Side-chain changes in a minibinder against molybdopterin synthase

The target is the molybdopterin synthase catalytic subunit from Phycisphaerales.

Target sequence: MSAMQPEIQIAIGDGPVSMDTMNWPGDCGAECIFVGRTRDEVHPKYGKLIRLSYEVYEPMSLKLMQTMCEEIAKQFDARAIRMIHSKGDVAPGEGSVVIQVATPHRSESFTACKALIDRLKHELPIWKREIWESGETYVEGCCAHHPDDRKDISEHPSQGSQNHG

Starting binder: MELSEAERQRAVDRVNELAAAQGFVPDEDFRYDRERGEFVATRDQDEEFLRALQEMLYKAAEYAA

Predicted structure:
Amino acid sequence: MSAMQPEIQIAIGDGPVSMDTMNWPGDCGAECIFVGRTRDEVHPKYGKLIRLSYEVYEPMSLKLMQTMCEEIAKQFDARAIRMIHSKGDVAPGEGSVVIQVATPHRSESFTACKALIDRLKHELPIWKREIWESGETYVEGCCAHHPDDRKDISEHPSQGSQNHG
Amino acid sequence: MELSEAERQRAVDRVNELAAAQGFVPDEDFRYDRERGEFVATRDQDEEFLRALQEMLYKAAEYAA
Repeated sequence: MSAMQPEIQIAIGDGPVSMDTMNWPGDCGAECIFVGRTRDEVHPKYGKLIRLSYEVYEPMSLKLMQTMCEEIAKQFDARAIRMIHSKGDVAPGEGSVVIQVATPHRSESFTACKALIDRLKHELPIWKREIWESGETYVEGCCAHHPDDRKDISEHPSQGSQNHG
Repeated sequence: MELSEAERQRAVDRVNELAAAQGFVPDEDFRYDRERGEFVATRDQDEEFLRALQEMLYKAAEYAA
């Protein structure tokens, strides 16, 4: 018998996001929570990180978030999922993504939660700019936390086809 | 990051799949232009949609590598 109607809450929020209490399914004994937060970082050229600025294409992102939550809930028997991602500014220490997954037993909650953050990072049209004390960088892709993978804002990737890859 | 042609094609296929699952039709609403290396509109899709597809391509390419 498949999970028939998990409770799914998704949103894109303005600015920082945080965990919240879910309407708890009585047949669940486990909840796994992942919170992605902005780290204190120092760029070798531009100084301390002041904030991240997230851009989100919401029409596609909201549909993809709903679909992935439904698929993961079916796969891992999750009875409730909350998945929220920020748009706009998030300072060091503030949260940019929250995933909360409720399952009957703990093993599935860890696995489902990890699967959701991985799919979010690899599938959603969400990107970020990094604002430093004396410069800005743009991150293409999901995983460019290493300084060498970042691009200076001078490449101007948001201006459409005038760039070439 | 350099991609082989096979890796690039897998990334393009993944983006087409994700967009199609959400009701956007490859070759009717958008298509991948191999010569330009980017998605282009084949109907009245806005620049924001195309930018979203391009970001999804970057992410799919990282995963494919």

All structures and binding outcomes here are computed rather than measured, reflecting how a structure prediction model judges each interface.

1. R51I and K59L alter the binder's second helix. Arg51 forms a salt bridge with target Glu55 and lies against Trp127, while Lys59 touches target His122, Gly141 and Cys142 and hydrogen-bonds to the backbone of Leu124 and Ile126. The variant is a far poorer predicted binder than the starting design, which remains the current lead. No reliable pose emerges, plausibly because hydrocarbon side chains cannot replace those polar links.

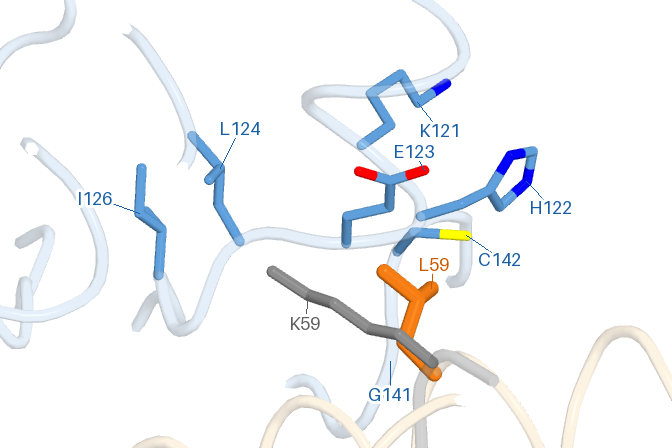
K59L, overlaid on the earlier pose near target His122, Leu124 and Ile126, with the old side chain gray, the new one orange and target residues blue. Throughout, dashed lines are the polar contacts of just the one model drawn; the text follows the consensus of the predictions, so the two can differ.

2. A19Y enlarges a first-helix alanine that only grazes target Met60. The result is a poorer predicted binder. Its placement is uncertain, but there may be too little room for a ring.

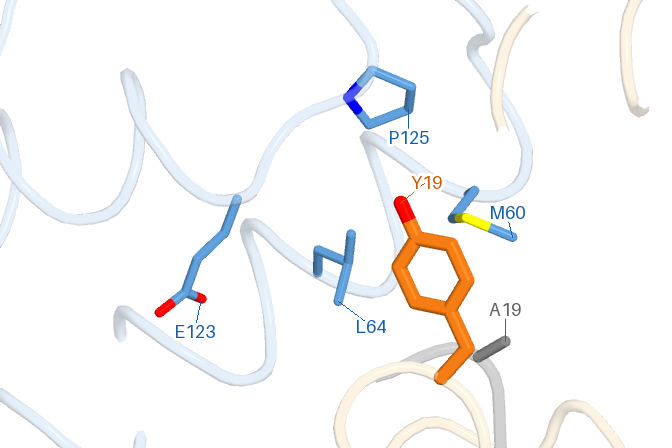
A19Y beside target Met60, Leu64, Glu123 and Pro125.

3. A19M comes with Q22W, which replaces a glutamine that rests on target Met60, Lys63 and Leu64 and hydrogen-bonds to Thr67. This variant is a poorer predicted binder. Without a dependable pose, crowding by either larger side chain is only a possibility.

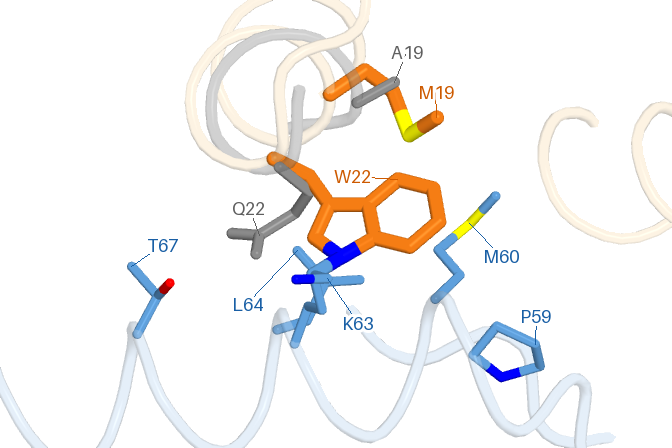
Q22W and A19M near target Met60, Lys63, Leu64 and Thr67.

4. A19E and Q22Y put an acid and a phenol at the same two positions by target Met60. The pair gives a poorer predicted binder, again with no trustworthy pose. Added bulk is common to these first-helix variants, which suggests a tight fit.

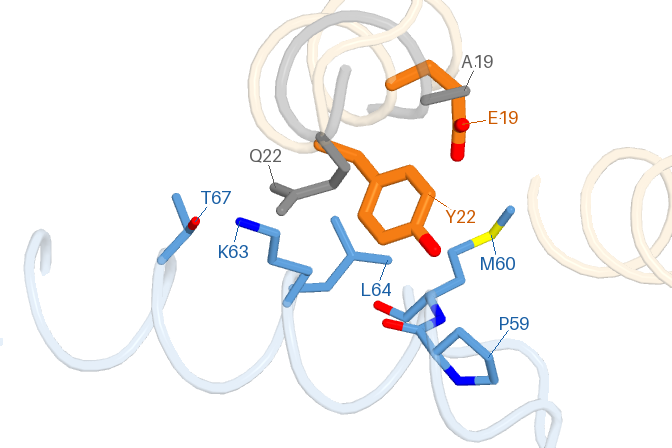
Q22Y and A19E near target Met60, Lys63, Leu64 and Thr67.

5. Y58E replaces a second-helix tyrosine lying against target Glu140. Predicted binding is about the same, and the change is not kept. The new carboxylate sits near the like charge of target Glu140, so this position appears tolerant, perhaps because water screens the repulsion.

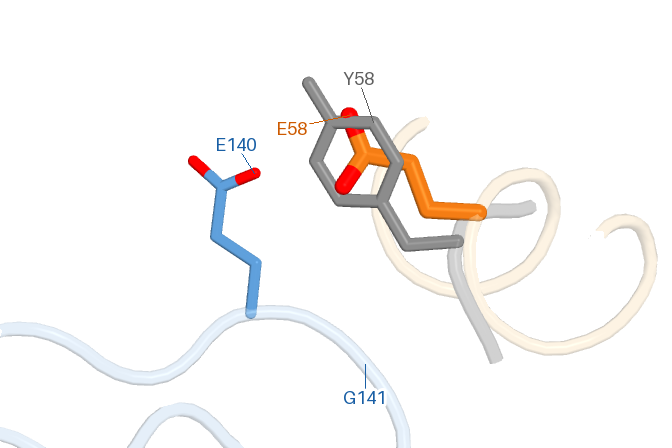
Y58E beside target Glu140 and Gly141.

6. E55Y and M56F bring rings into the second helix. Binder Glu55 contacts target Trp127 and hydrogen-bonds to the Gly141 backbone, while binder Met56 covers target Met60 and Pro125. The variant is a poorer predicted binder and cannot be placed with confidence. A lost hydrogen bond or an ill-fitting ring could be responsible.

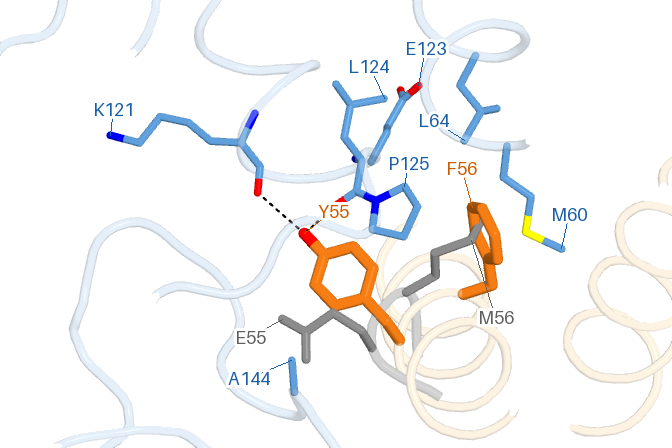
E55Y and M56F near target Met60, Leu64 and Pro125.

7. F24Y adds a hydroxyl to a loop residue resting on target Met60, and E38R reverses a charge on a strand with no lasting target contact. Together they make a better predicted binder, which becomes the current lead. Tyr24 still meets target Met60, Arg38 finds no steady partner, and binder Glu62 loses its packing against target Gly141. These contacts do not explain the gain.

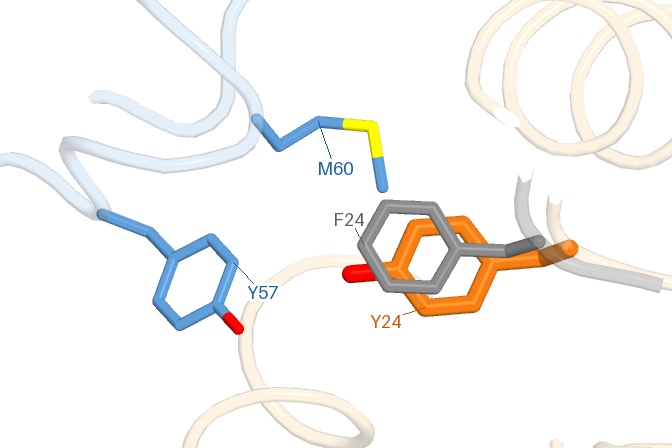
F24Y beside target Tyr57 and Met60.

8. L53E charges a second-helix leucine that brushes target Met60, and Y58R replaces the tyrosine against target Glu140. The outcome is a far poorer predicted binder with no credible pose. An acid beside the hydrophobic patch may be costly or may disturb the binder's own packing, though neither change is tested alone.

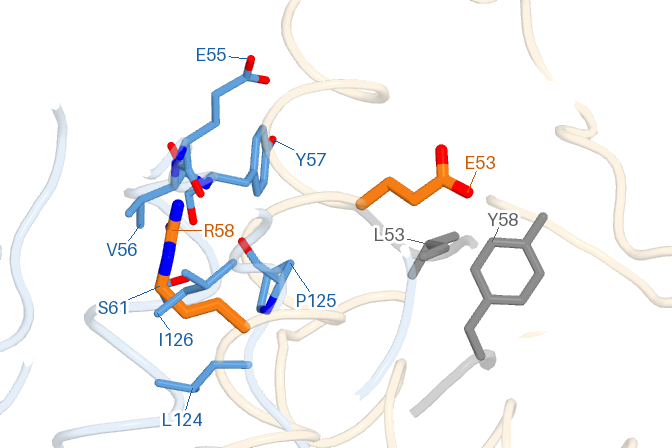
L53E and Y58R, overlaid on the earlier pose, with target Tyr57, Leu124 and Pro125.

9. L50I in the second helix and A65Q at the C-terminus alter residues that make no consistent target contact. The variant is a better predicted binder, and both changes carry forward. Ile50 stays off the interface, Gln65 just reaches target His145, and binder Lys59 loses contact with target Cys142, leaving the cause unclear.

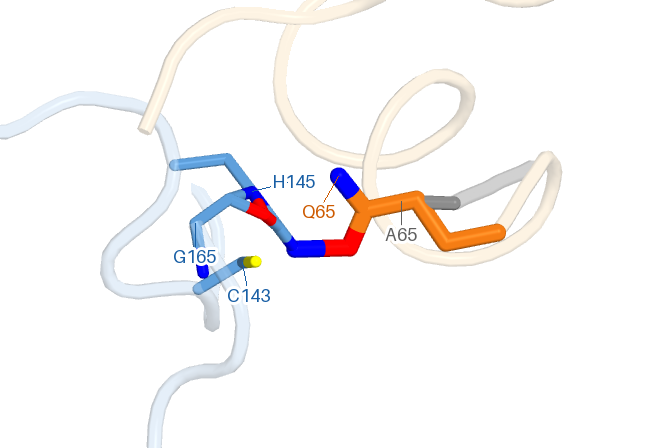
A65Q near target Cys143, His145 and Gly165, with the old binder overlaid on the new pose.

10. M1H, L3Q and M56I come together. In the current lead, Met1 makes a backbone hydrogen bond to target His145, Leu3 leans on that histidine, and Met56 touches target Met60, Leu64 and Pro125. This is a far poorer predicted binder, and its pose is unresolved. Disturbed N-terminal contacts or isoleucine's branched shape might contribute.

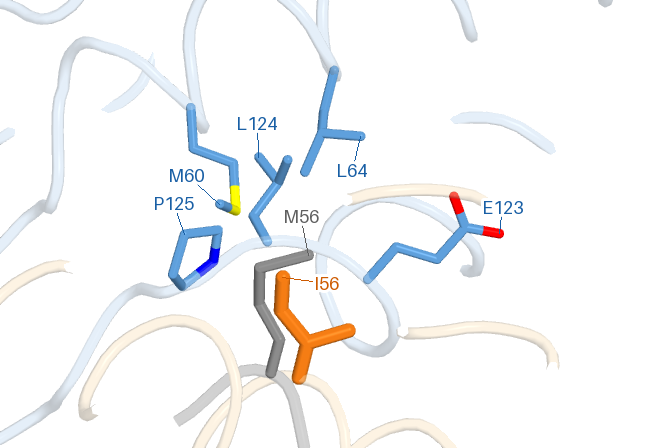
M56I among target Met60, Leu64 and Pro125.

11. Q22A trims the glutamine that contacts target Met60, Lys63 and Leu64 and hydrogen-bonds to Thr67. It yields a better predicted binder and becomes the current lead. In a shifted pose, Ala22 keeps the packing and trades the Thr67 bond for a backbone hydrogen bond with target Lys63. Binder Phe49 gains contact with target Met60, while binder Glu55 leaves target Pro125. A small, helix-favoring residue probably lets the first helix seat more comfortably.

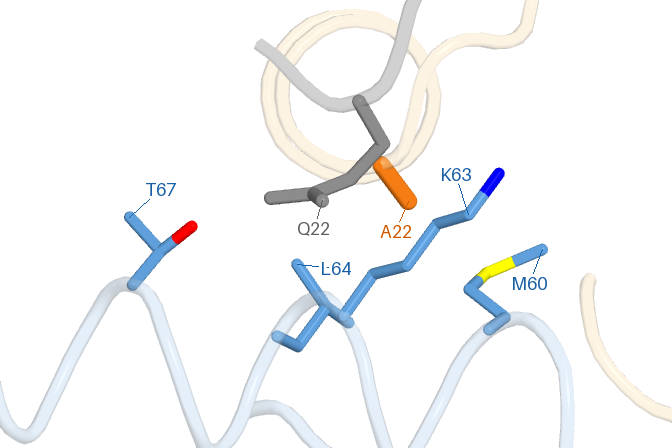
Q22A beside target Met60, Lys63, Leu64 and Thr67.

12. L18M, F49Y and Y58R span both helices. Leu18 contacts target Leu64 and Glu123, Phe49 contacts target Tyr57 and Met60, and Tyr58 now hydrogen-bonds to target Glu140 and touches His164. The combination is a poorer predicted binder. As the pose moves, Arg58 forms a salt bridge with target Glu140, and binder Leu53 and Met56 gain packing, but Met18 loses target Leu64 and Tyr49 loses target Met60. Those hydrophobic losses may outweigh the gains.

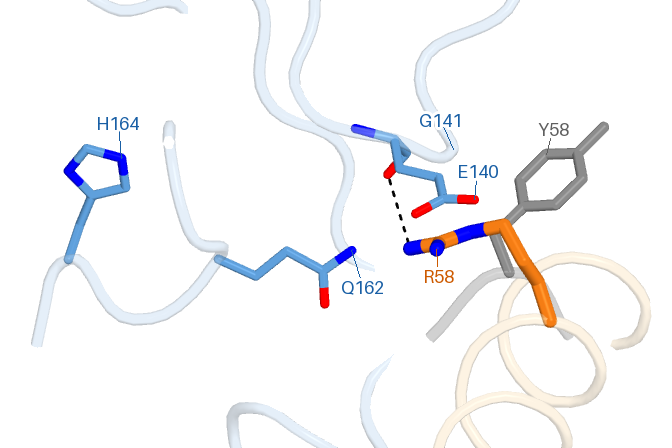
Y58R near target Glu140, Gly141 and His164.

13. F49M replaces the ring on target Tyr57 and Met60, and M56V shortens the side chain on target Met60 and Pro125. The variant is a comparable predicted binder, so the current lead stands. Both positions lose target Met60, with Met49 only skimming target Tyr57 and Val56 retaining target Pro125. In the shifted pose, new hydrogen bonds from binder Tyr24 to target Tyr57 and binder Glu55 to target Trp127 may compensate.

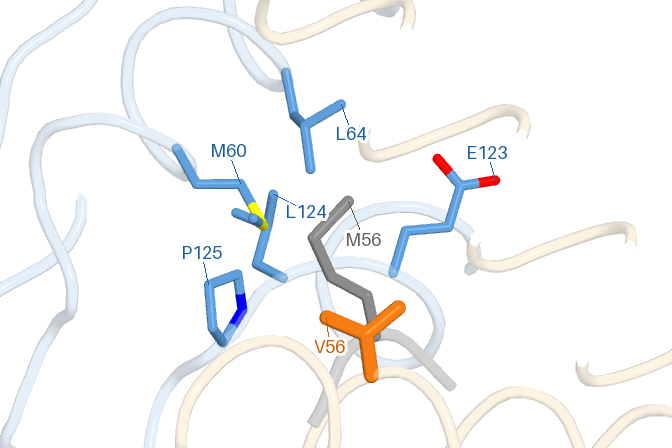
M56V near target Met60, Leu64 and Pro125.

14. Y24W, Y58K and Y63E replace three tyrosines: the first on target Met60, the second on Glu140 and His164, and the third on His122. The result is a better predicted binder and is carried forward. Trp24 spreads over target Tyr57, Pro59 and Met60, and Glu63 adds a hydrogen bond to target His122. Lys58 merely brushes target Val139, and binder Glu55 loses its bond to the target Gly141 backbone. The broader ring and the new hydrogen bond are both plausible contributors.

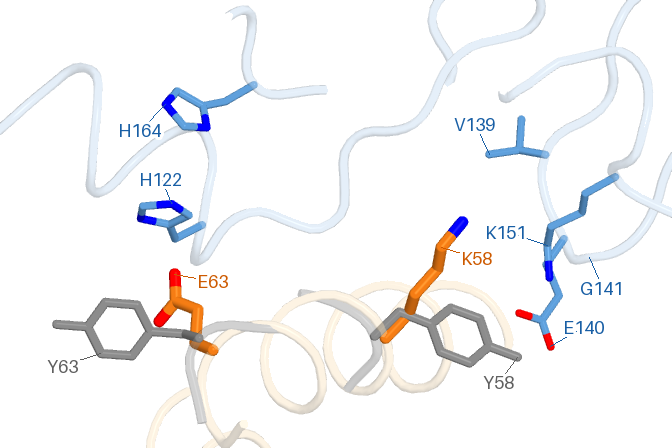
Y58K and Y63E with target His122, Val139, Glu140 and His164.

15. T42V in a loop and L57Y in the second helix change residues with no persistent target contact. Predicted binding is essentially unchanged, and neither is kept. Both still lack a steady partner, which may explain the indifference, although a shift in pose adds some packing elsewhere.

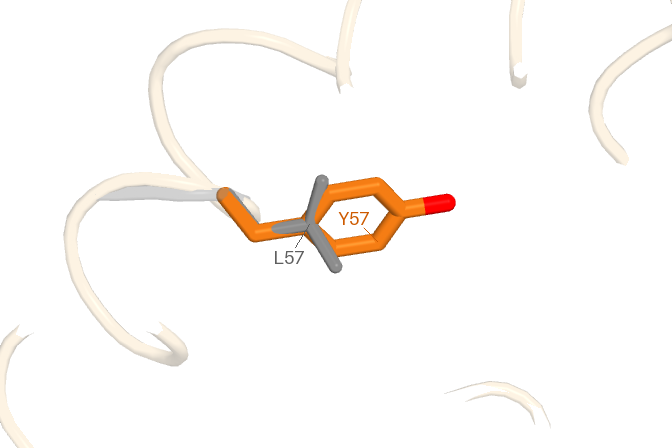
L57Y, with the old binder overlaid on the new pose and no target residue near enough to draw.

16. W24Y shrinks the ring covering target Tyr57, Pro59 and Met60, and R51N removes the arginine that pairs with target Glu55 and lies on Trp127. This variant is a poorer predicted binder. The pose shifts, Tyr24 retains only target Met60, and Asn51 makes just a glancing contact with target Asn163. Reduced aromatic coverage, the missing salt bridge, or both likely account for the decline.

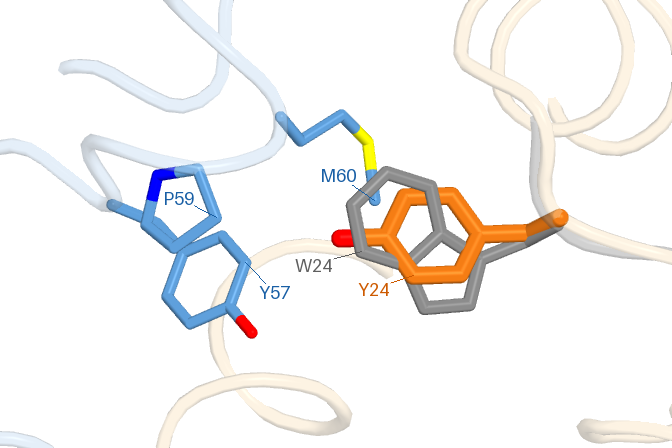
W24Y beside target Tyr57, Pro59 and Met60, with the old binder overlaid on the new pose.

17. K59N shortens the lysine that rests on target His122 and now hydrogen-bonds to the backbone of Lys121, Leu124 and Ile126. The single change gives a poorer predicted binder. Asn59 keeps target His122 and bonds to the Cys142 backbone instead. New links from binder Glu55 and Lys58 to target Gly141 and Glu140 do not make up the difference. Lysine's reach and charged amine probably suit the cluster of backbone carbonyls better than a short amide does.

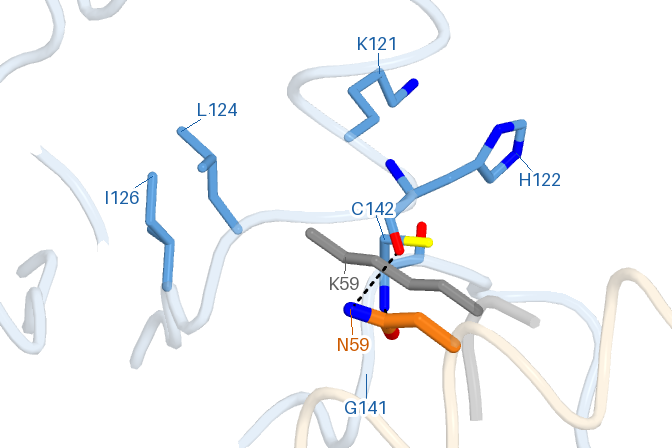
K59N among target Lys121, His122, Leu124, Ile126 and Cys142.

The best design is variant 14, a far better predicted binder than the start. It carries Q22A, F24W, E38R, L50I, Y58K, Y63E and A65Q, and its interface is modelled with confidence.

Final binder: MELSEAERQRAVDRVNELAAAAGWVPDEDFRYDRERGRFVATRDQDEEFIRALQEMLKKAAEEAQ

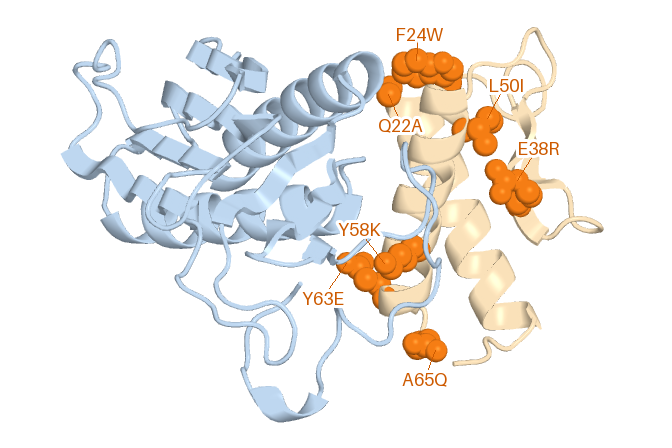
The final complex, with the target pale blue, the binder pale orange and side chains that differ from the start as orange spheres.

The predictions favor a binder that covers the hydrophobic patch of target Tyr57, Pro59, Met60, Leu64 and Pro125. A broad aromatic at binder position 24 and a small residue at 22 suit this surface, supported by nonpolar Leu18, Phe49, Ala52 and Met56. Around the patch, they favor lysine at 59 to reach the target backbone and, on less direct evidence, arginine at 51 for target Glu55 and Trp127 and glutamate at 63 for target His122. Binder Arg14 pairs with target Glu123 but is never varied, and position 58 appears permissive. The predictions argue against bulk at 19 and against shortening Lys59. From combined changes only, they also disfavor rings at 22, an acid at 53 and the loss of Arg51.